A largely helical patch that mixes exposed aromatic and aliphatic side chains with polar and charged groups poses a double problem: a binder has to cover the greasy surface while making up for the water it strips from the polar atoms. The target here, Na(+)-translocating NADH-quinone reductase subunit F, presented such a patch to a 123-residue nanobody. Every structure and outcome below was computed, with no experimental measurement of affinity behind it.

Target sequence: MKTTKRLDLAIQKLYTAFHNNTLNPECCKQCAVGNILDHTDAWKHLSDNHGSTTLNYIGMVNQKFGKTFNGYSPLELLHIEAQFLKACGYQLPLHHNNKKPKNPTDKEVLFLGLSAVVQFLCKLDNMPDVMDCNQLFQFQPQIKTSKALMLS

Starting nanobody: ELQLVESGGGLVQAGGSLTVSCAASGFTISTYYMGWSRQAPGKERELVAMISTDGRTDYADTVEGRFTISRDNAKNTLYLQMNSLKPEDTAMYYCVAYKPISEDYFFDYIEYWGQGTQVTVSG

Co-folded model of the target and the binder:
């Protein structure tokens, strides 16, 4: 089965960020979308709050005029980021009064986020969501016993 | 009931000017993102211009510098001023209001469309 170029590149960039410690959820240049967009953060202007899936005016203009960022639409970018942050344990959107994971850059936290992103990227491209994320990211989480933590 | 009614279309010579209007009822236009789209026979709809709640405007490349979107909040009316008209501007012109919906939906806007007004550019 042949994957799309945007999917392959996104996964490669997320793999690199995970292993090079440049995956930082609260930084618009180093979060999931920031890494997919080559550490640029202009996408932060597409919504009013990091982690929101609601386009603001600038986001709407870009979306309706068909602008893409490394092959992803503004709305797709907002949803990719939301999937990442929610699976890391953030209450969305990001806000100092909202719940967040205790150790946001812990590899096990980030891996949960990346697993959700890969599943979502596959959906966007109509690919089977049967990827083995442990193999894909070469990472074995230490917490194996709580099905609710891995599946909710 | 949200209603959008366009008017002001007609026949105009190439190089000429025309203003189309959109009277809105059932909502306050300054609280929505608003736009103009057009559809020529046999072609897909094309977004032409948008205006934000705070008055920022944006245009398709094909009309930038020639078209101006504006609104009159007292009259609850949206306008499109079209200058330097070309035959390829011939289309049905539609007023559109964009209503955001819940963050839980992948499509995040409902679009409300008027019935359109025909603009025909001859020559």
């Amino acid at each position: 089965m042949k994957t799309t170029k945007r999917l392959d590149l996104a996964i490669q960039k997320l793999y690199t960020a995970f292993h090079n410690n440049t995956l930082n959820p609260e930084c618009c240049k180093q979060c999931a979308v920031g890494n997919i967009l080559d550490h640029t953060d202009a996408w932060k202007h597409l919504s009013d709050n990091h982690g929101s899936t609601t386009l603001n005016y600038i986001g709407m203009v870009n979306q309706k005029f068909g602008k893409t960022f490394n092959g992803y639409s503004p709305l797709e970018l907002l949803h990719i980021e939301a999937q990442f942050l929610k699976a890391c344990g953030y209450q969305l959107p990001l806000h100092h009064n909202n719940k967040k994971p205790k150790n946001p850059t812990d590899k096990e936290v980030l891996f949960l986020g990346l697993s959700a992103v890969v599943q979502f990227l596959c959906k966007l491209d109509n690919m089977p969501d049967v990827m083995d994320c442990n193999q894909l990211f070469q990472f074995q989480p230490q917490i194996k016993t709580s099905k609710a933590l891995m599946l909710s | 009931e949200l209603q959008l009614v366009e008017s002001g279309g007609g026949l105009v010579q190439a190089g000429g000017s025309l203003t189309v209007s959109c009277a809105a009822s059932g909502f306050t236009i300054s609280t929505y993102y608003m736009g103009w789209s057009r559809q020529a026979p046999g072609k897909e709809r094309e977004l032409v211009a948008m205006i934000s709640t705070d008055g920022r405007t944006d245009y398709a490349d094909t009309v930038e510098g020639r078209f101006t979107i504006s609104r009159d909040n007292a009259k609850n009316t949206l306008y499109l001023q079209m200058n330097s008209l070309k035959p390829e501007d011939t289309a049905m012109y539609y007023c559109v209001a964009y209503k955001p919906i819940s963050e839980d939906y992948f499509f995040d806007y409902i679009e409300y469309w008027g019935q359109g007004t025909q603009v025909t550019v001859s020559g």

Residues are numbered sequentially along each chain, not by an antibody scheme. In the starting model, binder Y33 of CDR1 and M50, S52, R56 and D58 of CDR2 gathered around target Y57, while framework L47 lay against target K64 and F65. From CDR3, Y98 and Y109 touched target M60, E111 paired with target K64, and F106 reached target H79, F120 and L124. This design was the first running best.

In terms of binding the target, F106M in CDR3 was predicted to leave the binder on par with the running best. The phenylalanine had rested on target H79, F120 and L124, whereas the more flexible methionine found no lasting partner. That aromatic contact therefore seemed dispensable in this design. The substitution was not kept.

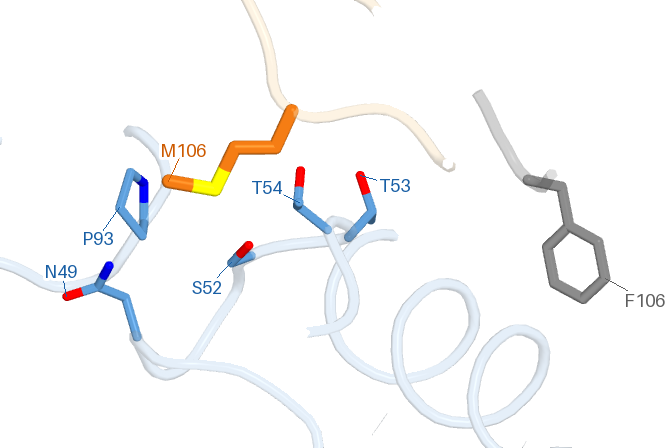
F106M near target S52, T53 and T54, with the old binder laid onto the new pose, the old side chain in gray, the new one in orange and target residues in blue. Only one of the repeated predictions is pictured each time, with dashes for its possible hydrogen bonds; some don't hold up in repeat predictions, and the text doesn't count them.

Set against the running best, the CDR1 mutant Y33F was computed to be about equivalent. Removing the hydroxyl ended a hydrogen bond to the backbone of target Y57, and the ring left target M60 while staying against N56 and Y57. Binder D108 picked up a contact with target T54. Either the hydroxyl contributed little or its loss was offset, and Y33 stayed.

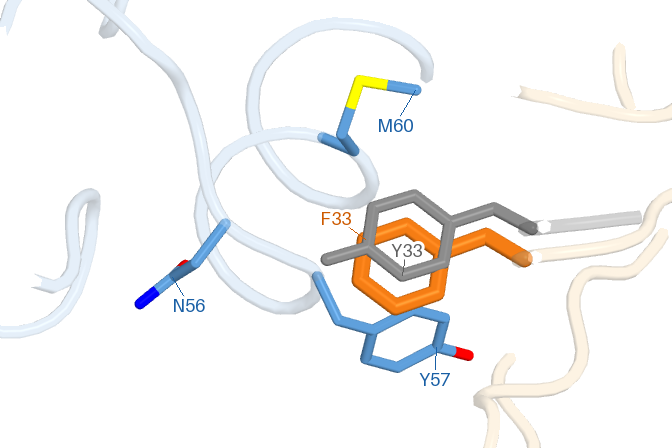
Y33F beside target N56, Y57 and M60.

The predicted consequence of R56W in CDR2 was greatly weakened binding. The arginine had lain against target Y57 and hydrogen-bonded to it through its own backbone. The tryptophan mutant could not be placed reliably on the target, so its contacts were unknown. A rigid indole may have been unable to fit where the slender arginine had.

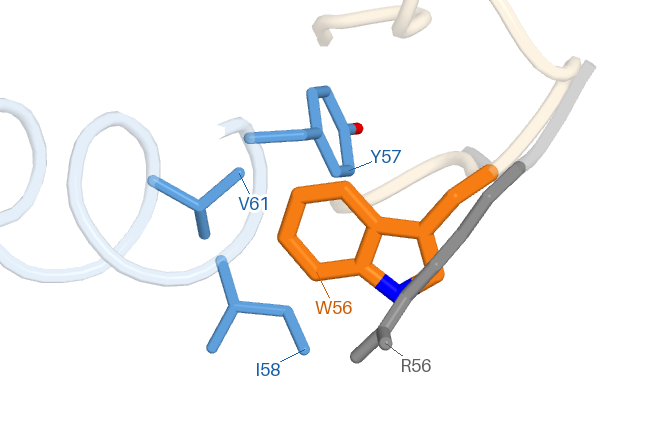
R56W laid onto the earlier design's pose, with target Y57, I58 and V61.

Under D58M, also in CDR2, the modelled affinity fell steeply. The aspartate had made a hydrogen bond to target Y57 and touched both Y57 and V61, and with methionine no credible complex emerged. Although a hydrophobic residue might seem a good neighbor for valine, the result suggested that this position needed a short polar group.

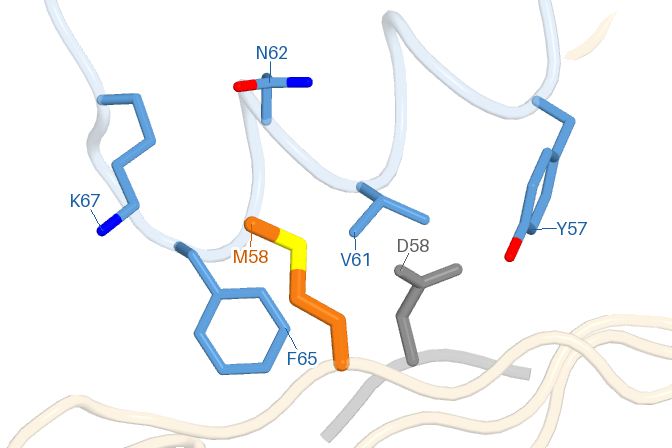
D58M with target Y57, V61 and F65 among the surrounding residues.

Introduced into CDR3, Y105F was a roughly neutral change for predicted binding. The tyrosine had only grazed target H79, while the phenylalanine settled against H79 and F120. The less polar ring was a reasonable match for that aromatic surface, but the added contact brought no evident benefit, and the tyrosine was retained.

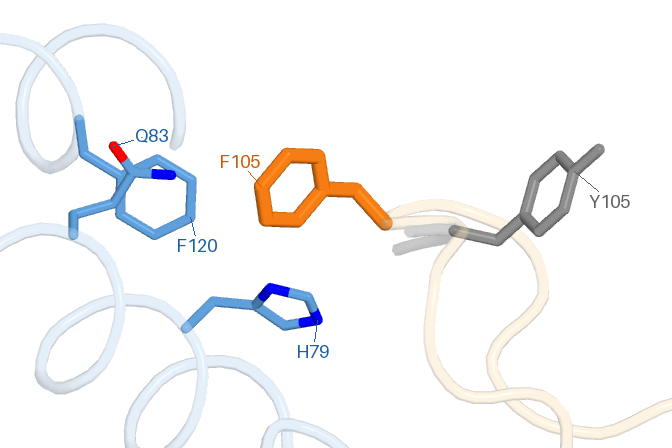
Y105F near target H79, Q83 and F120.

For binding the target, D58S was expected to make the binder inferior to the running best. Serine still hydrogen-bonded to target Y57 and touched V61, but no longer packed against Y57. Binder Y33 also lost target N56, and binder M50 lost its backbone hydrogen bond to target Y57. New contacts, from M50 to target K64 and from binder F107 to target T53, apparently did not compensate. Serine was perhaps too small to fill the position.

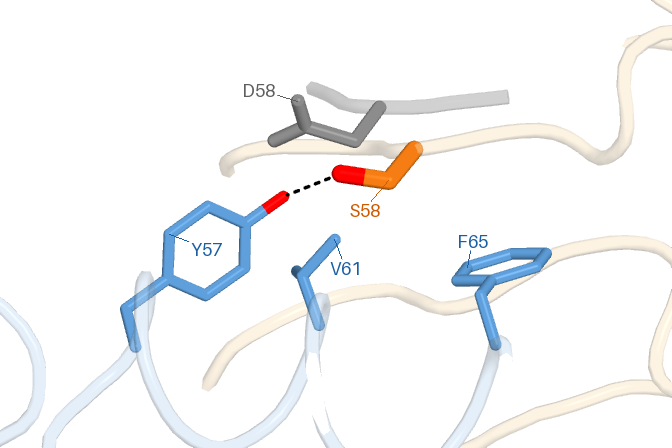
D58S beside target Y57, V61 and F65.

Compared with the running best, D58Y came out far worse in the predictions. The aspartate's hold on target Y57 and V61 gave way to a model with no dependable binding mode. Tyrosine can form hydrogen bonds, but its hydroxyl lies much farther from the backbone, which probably kept it from taking over the aspartate's role.

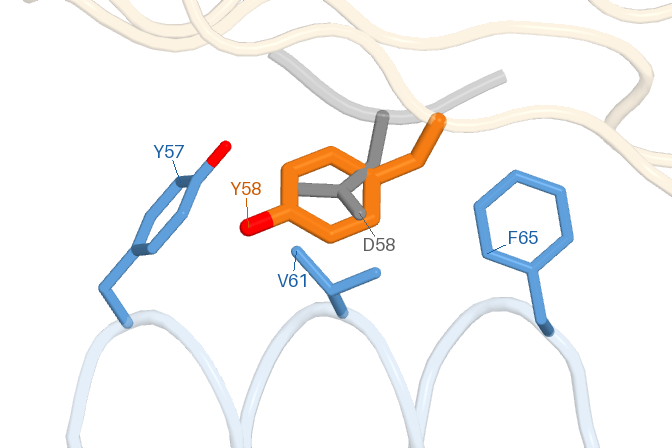
D58Y with target Y57, V61 and F65.

The computed effect of I110T in CDR3 was weakened binding. Neither isoleucine nor threonine made persistent contact with the target, so the interface did not explain the result. One possibility was that the isoleucine supported the shape of the loop through hydrophobic packing within the nanobody.

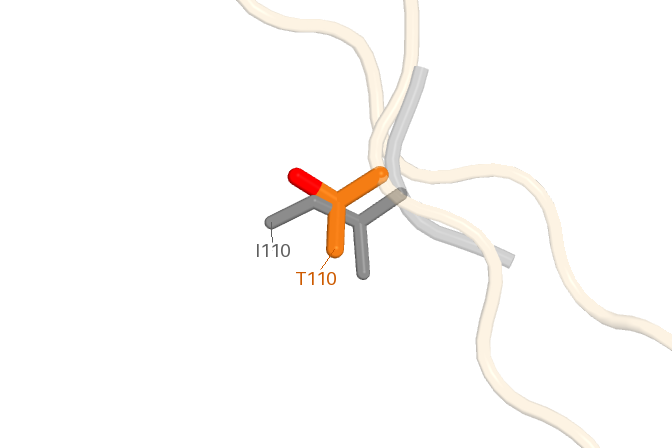
I110T, with no target residue close enough to be drawn.

With Y109G in CDR3, the predicted affinity moved upward. The tyrosine had hydrogen-bonded to the backbone of target L55 and leaned on L55 and M60, and glycine kept none of this. The pose shifted, however: binder P100 met target M60 as binder Y98 left it, S102 reached target T53, and Y105 closed onto target H79. The large ring had plausibly been preventing a better seating of the whole loop. This mutant became the running best.

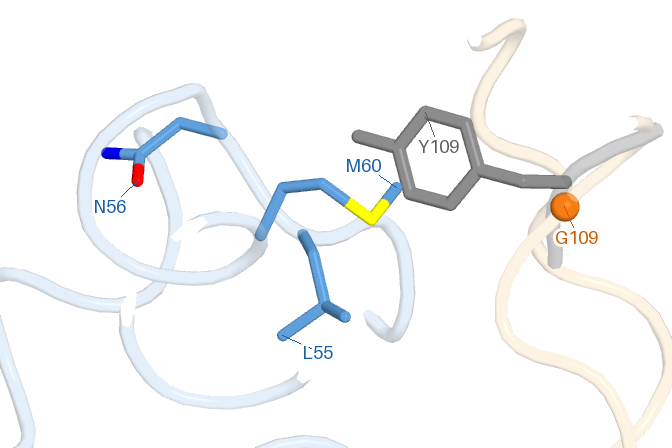
Y109G beside target L55, N56 and M60.

Added to that design, D58N was an improvement for modelled binding. Asparagine kept the aspartate's hydrogen bond to target Y57 and its packing against Y57 and V61, so the contacts alone gave no reason for the gain. A neutral amide of nearly the same shape generally costs less to remove from water than a carboxylate, which may have suited this hydrophobic neighborhood. D58N+Y109G was carried forward.

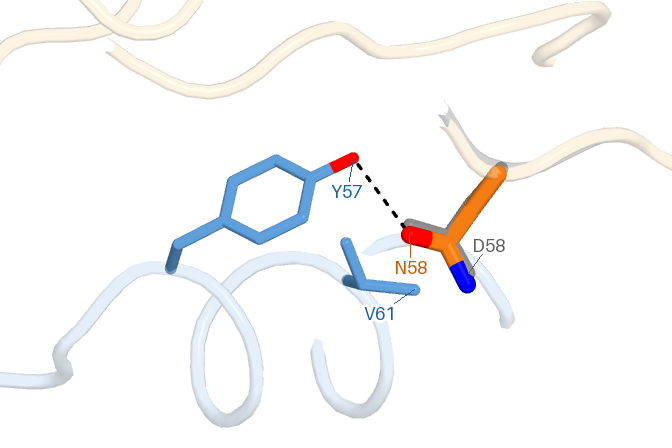
D58N next to target Y57 and V61.

As a partner for the target, the CDR2 mutant T57L was predicted to be far inferior to the running best. Binder T57 had only brushed target Y57, yet with leucine there was no trustworthy placement of the nanobody. So slight a contact could hardly account for this. The β-branched threonine may have helped to hold its neighbors, R56 and N58, in position.

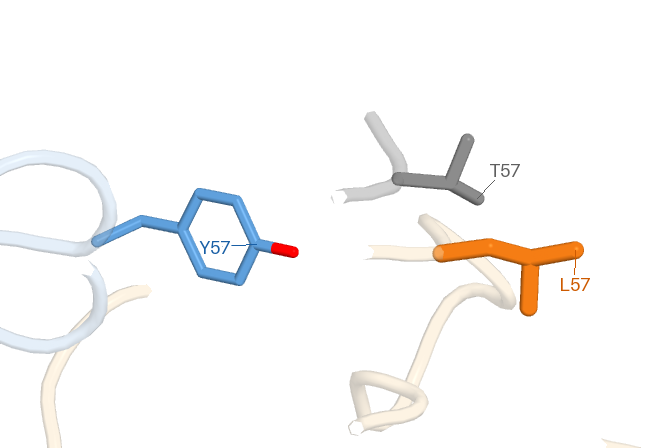
Binder substitution T57L near target Y57.

Against the running best, G109S was computed to be better. Where glycine had made no stable contact, serine touched target M60 and formed a hydrogen bond to target K64. It appeared small enough to leave room for the loop while offering a hydroxyl to the lysine's ammonium group. The running best now carried D58N+Y109S relative to the start.

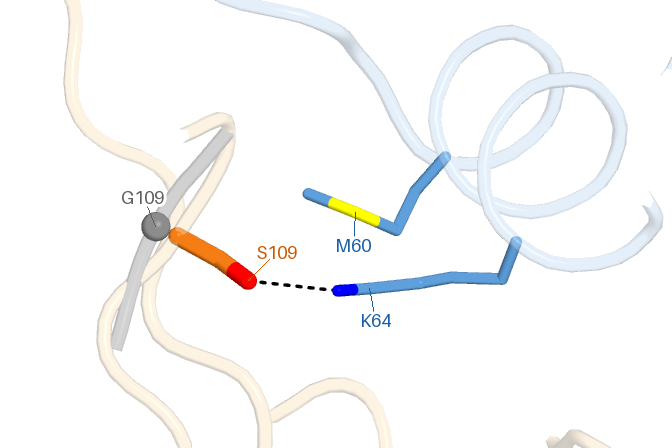
G109S beside target M60 and K64.

The expected consequence of E111A in CDR3 was much weaker binding. The glutamate had formed a salt bridge with target K64, whereas alanine, short and uncharged, did not engage the target. Binder S102 also lost its packing against target T54. The size of the loss suggested that the charge pair was an important anchor.

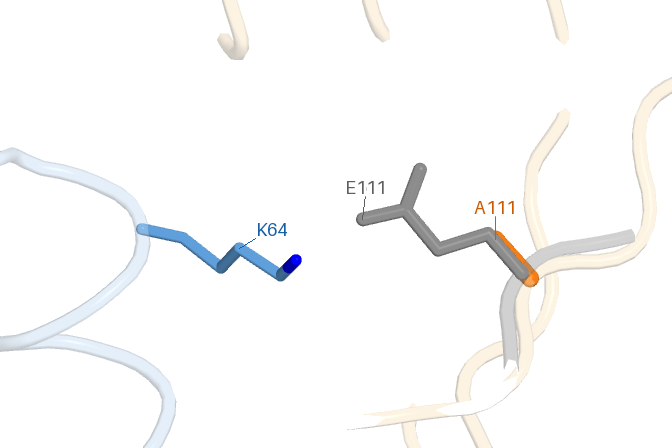
E111A near target K64.

Under F107V in CDR3, the modelled affinity hardly moved. Phenylalanine and valine alike only skimmed target L75, consistent with a peripheral position where the ring added little over a smaller hydrophobic group. The running best kept F107.

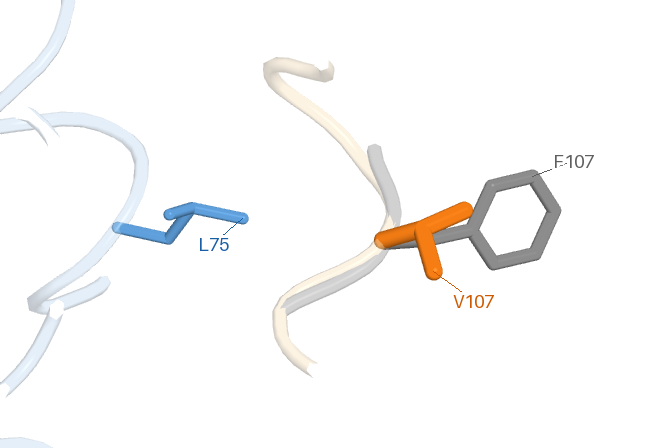
F107V near target L75.

Placed in the running best, E111Q was a severe setback for predicted binding. Glutamine has the reach of glutamate but lacks the charge for its salt bridge to target K64, and the mutant had no well-defined docking position. Taken with the alanine result, this pointed to the negative charge as the feature that mattered.

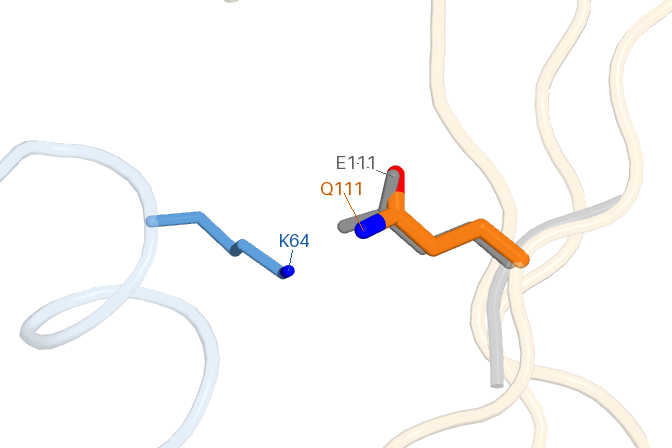
E111Q laid onto the earlier design's pose, with target K64.

In terms of predicted binding, S109Y, which restored the starting residue, left the binder far below the running best. Tyrosine regained its hydrogen bond to the backbone of target L55 and still touched M60, but the serine's bond to target K64 was gone. Binder P100 came off target M60, and S102 lost both its backbone hydrogen bond to target T53 and its contact with target T54, although F106 gained target L75. This supported the idea that bulk at 109 displaced the rest of CDR3.

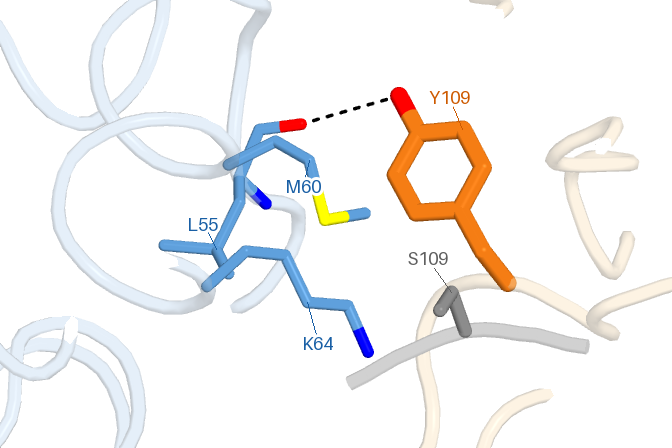
S109Y with target L55, M60 and K64.

Relative to the running best, Y33R in CDR1 was modelled as far worse. The tyrosine had spanned target N56, Y57 and M60 and bonded to the Y57 backbone, while the arginine mutant gave no convincing complex. Since phenylalanine had been tolerated in the starting design, the likely cause was the loss of the aromatic ring, the arrival of a positive charge, or both.

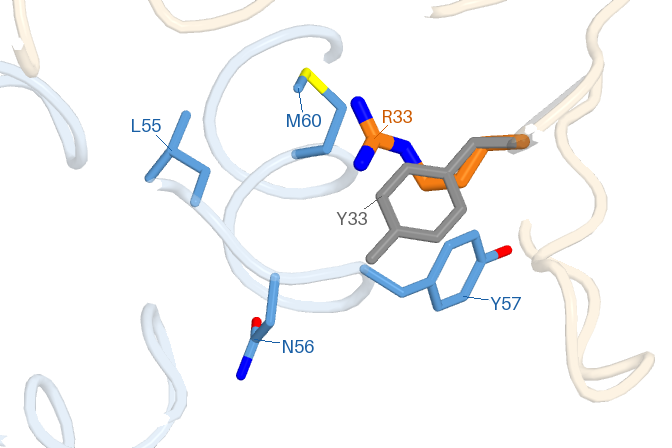
Y33R laid onto the earlier design's pose, with target L55, N56, Y57 and M60.

The computed result of N58Y in CDR2 was sharply weakened binding. Asparagine had hydrogen-bonded to target Y57 through its side chain and nestled against Y57 and V61. Tyrosine bonded to Y57 through its backbone instead and lay against target V61 and F65. Reaching that hydrophobic surface seemed a poor exchange for a compact polar fit at Y57.

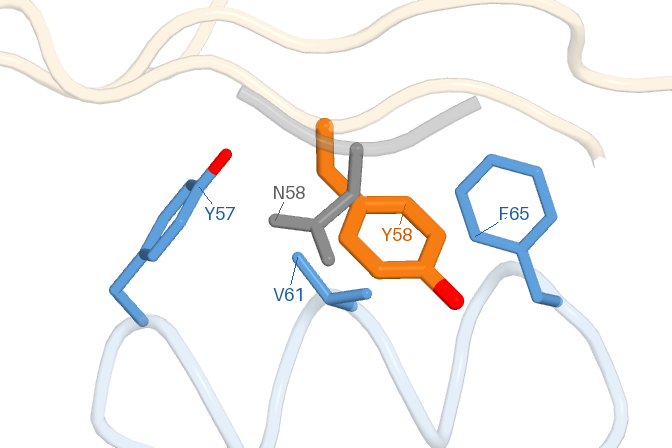
N58Y beside target Y57, V61 and F65.

The best design overall was D58N+Y109S, which was predicted to bind far better than the starting nanobody and had a confidently modelled interface.

Final sequence: ELQLVESGGGLVQAGGSLTVSCAASGFTISTYYMGWSRQAPGKERELVAMISTDGRTNYADTVEGRFTISRDNAKNTLYLQMNSLKPEDTAMYYCVAYKPISEDYFFDSIEYWGQGTQVTVSG

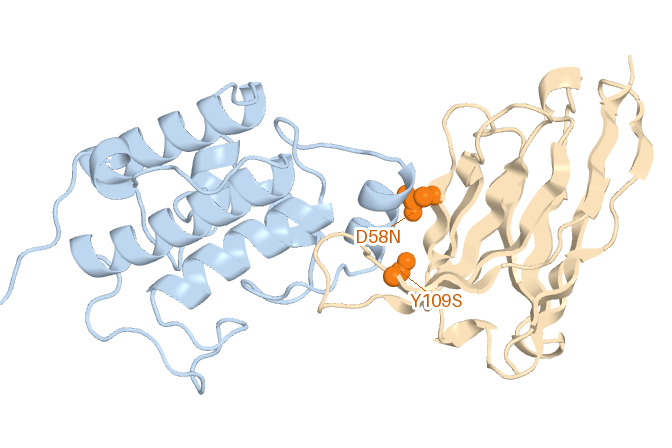
The whole final complex, with the target in pale blue, the binder in pale orange and the side chains of D58N+Y109S as orange spheres.

Taken together, the predictions favored a binder built around target Y57, M60 and K64. Target Y57 was enclosed by binder Y33, M50, S52, R56 and N58. Position 33 appeared to need an aromatic ring, with the hydroxyl optional, and position 58 a compact hydrogen-bonding side chain: asparagine did best, aspartate came next, serine fell short, and methionine and tyrosine fared very poorly. Target K64 was met by salt bridges from binder E111 and D108, a hydrogen bond from S109, and packing from L47, M50 and Y98. Here the models favored a negative charge at 111 and a small residue at 109, preferably serine, which seemed to let binder P100 reach target M60 and S102 reach target T53 and T54.

Binder Y105 ended up covering target H79, F120, K123 and L124, but the hydrophobic exchanges tried at 105, 106 and 107 made little predicted difference in the designs that received them. The predictions argued against a bulky residue at 58 or 109, arginine at 33, neutralizing E111, and tryptophan in place of R56. They also favored keeping binder T57 and I110, where the substitutions tried were costly despite little or no contact with the target.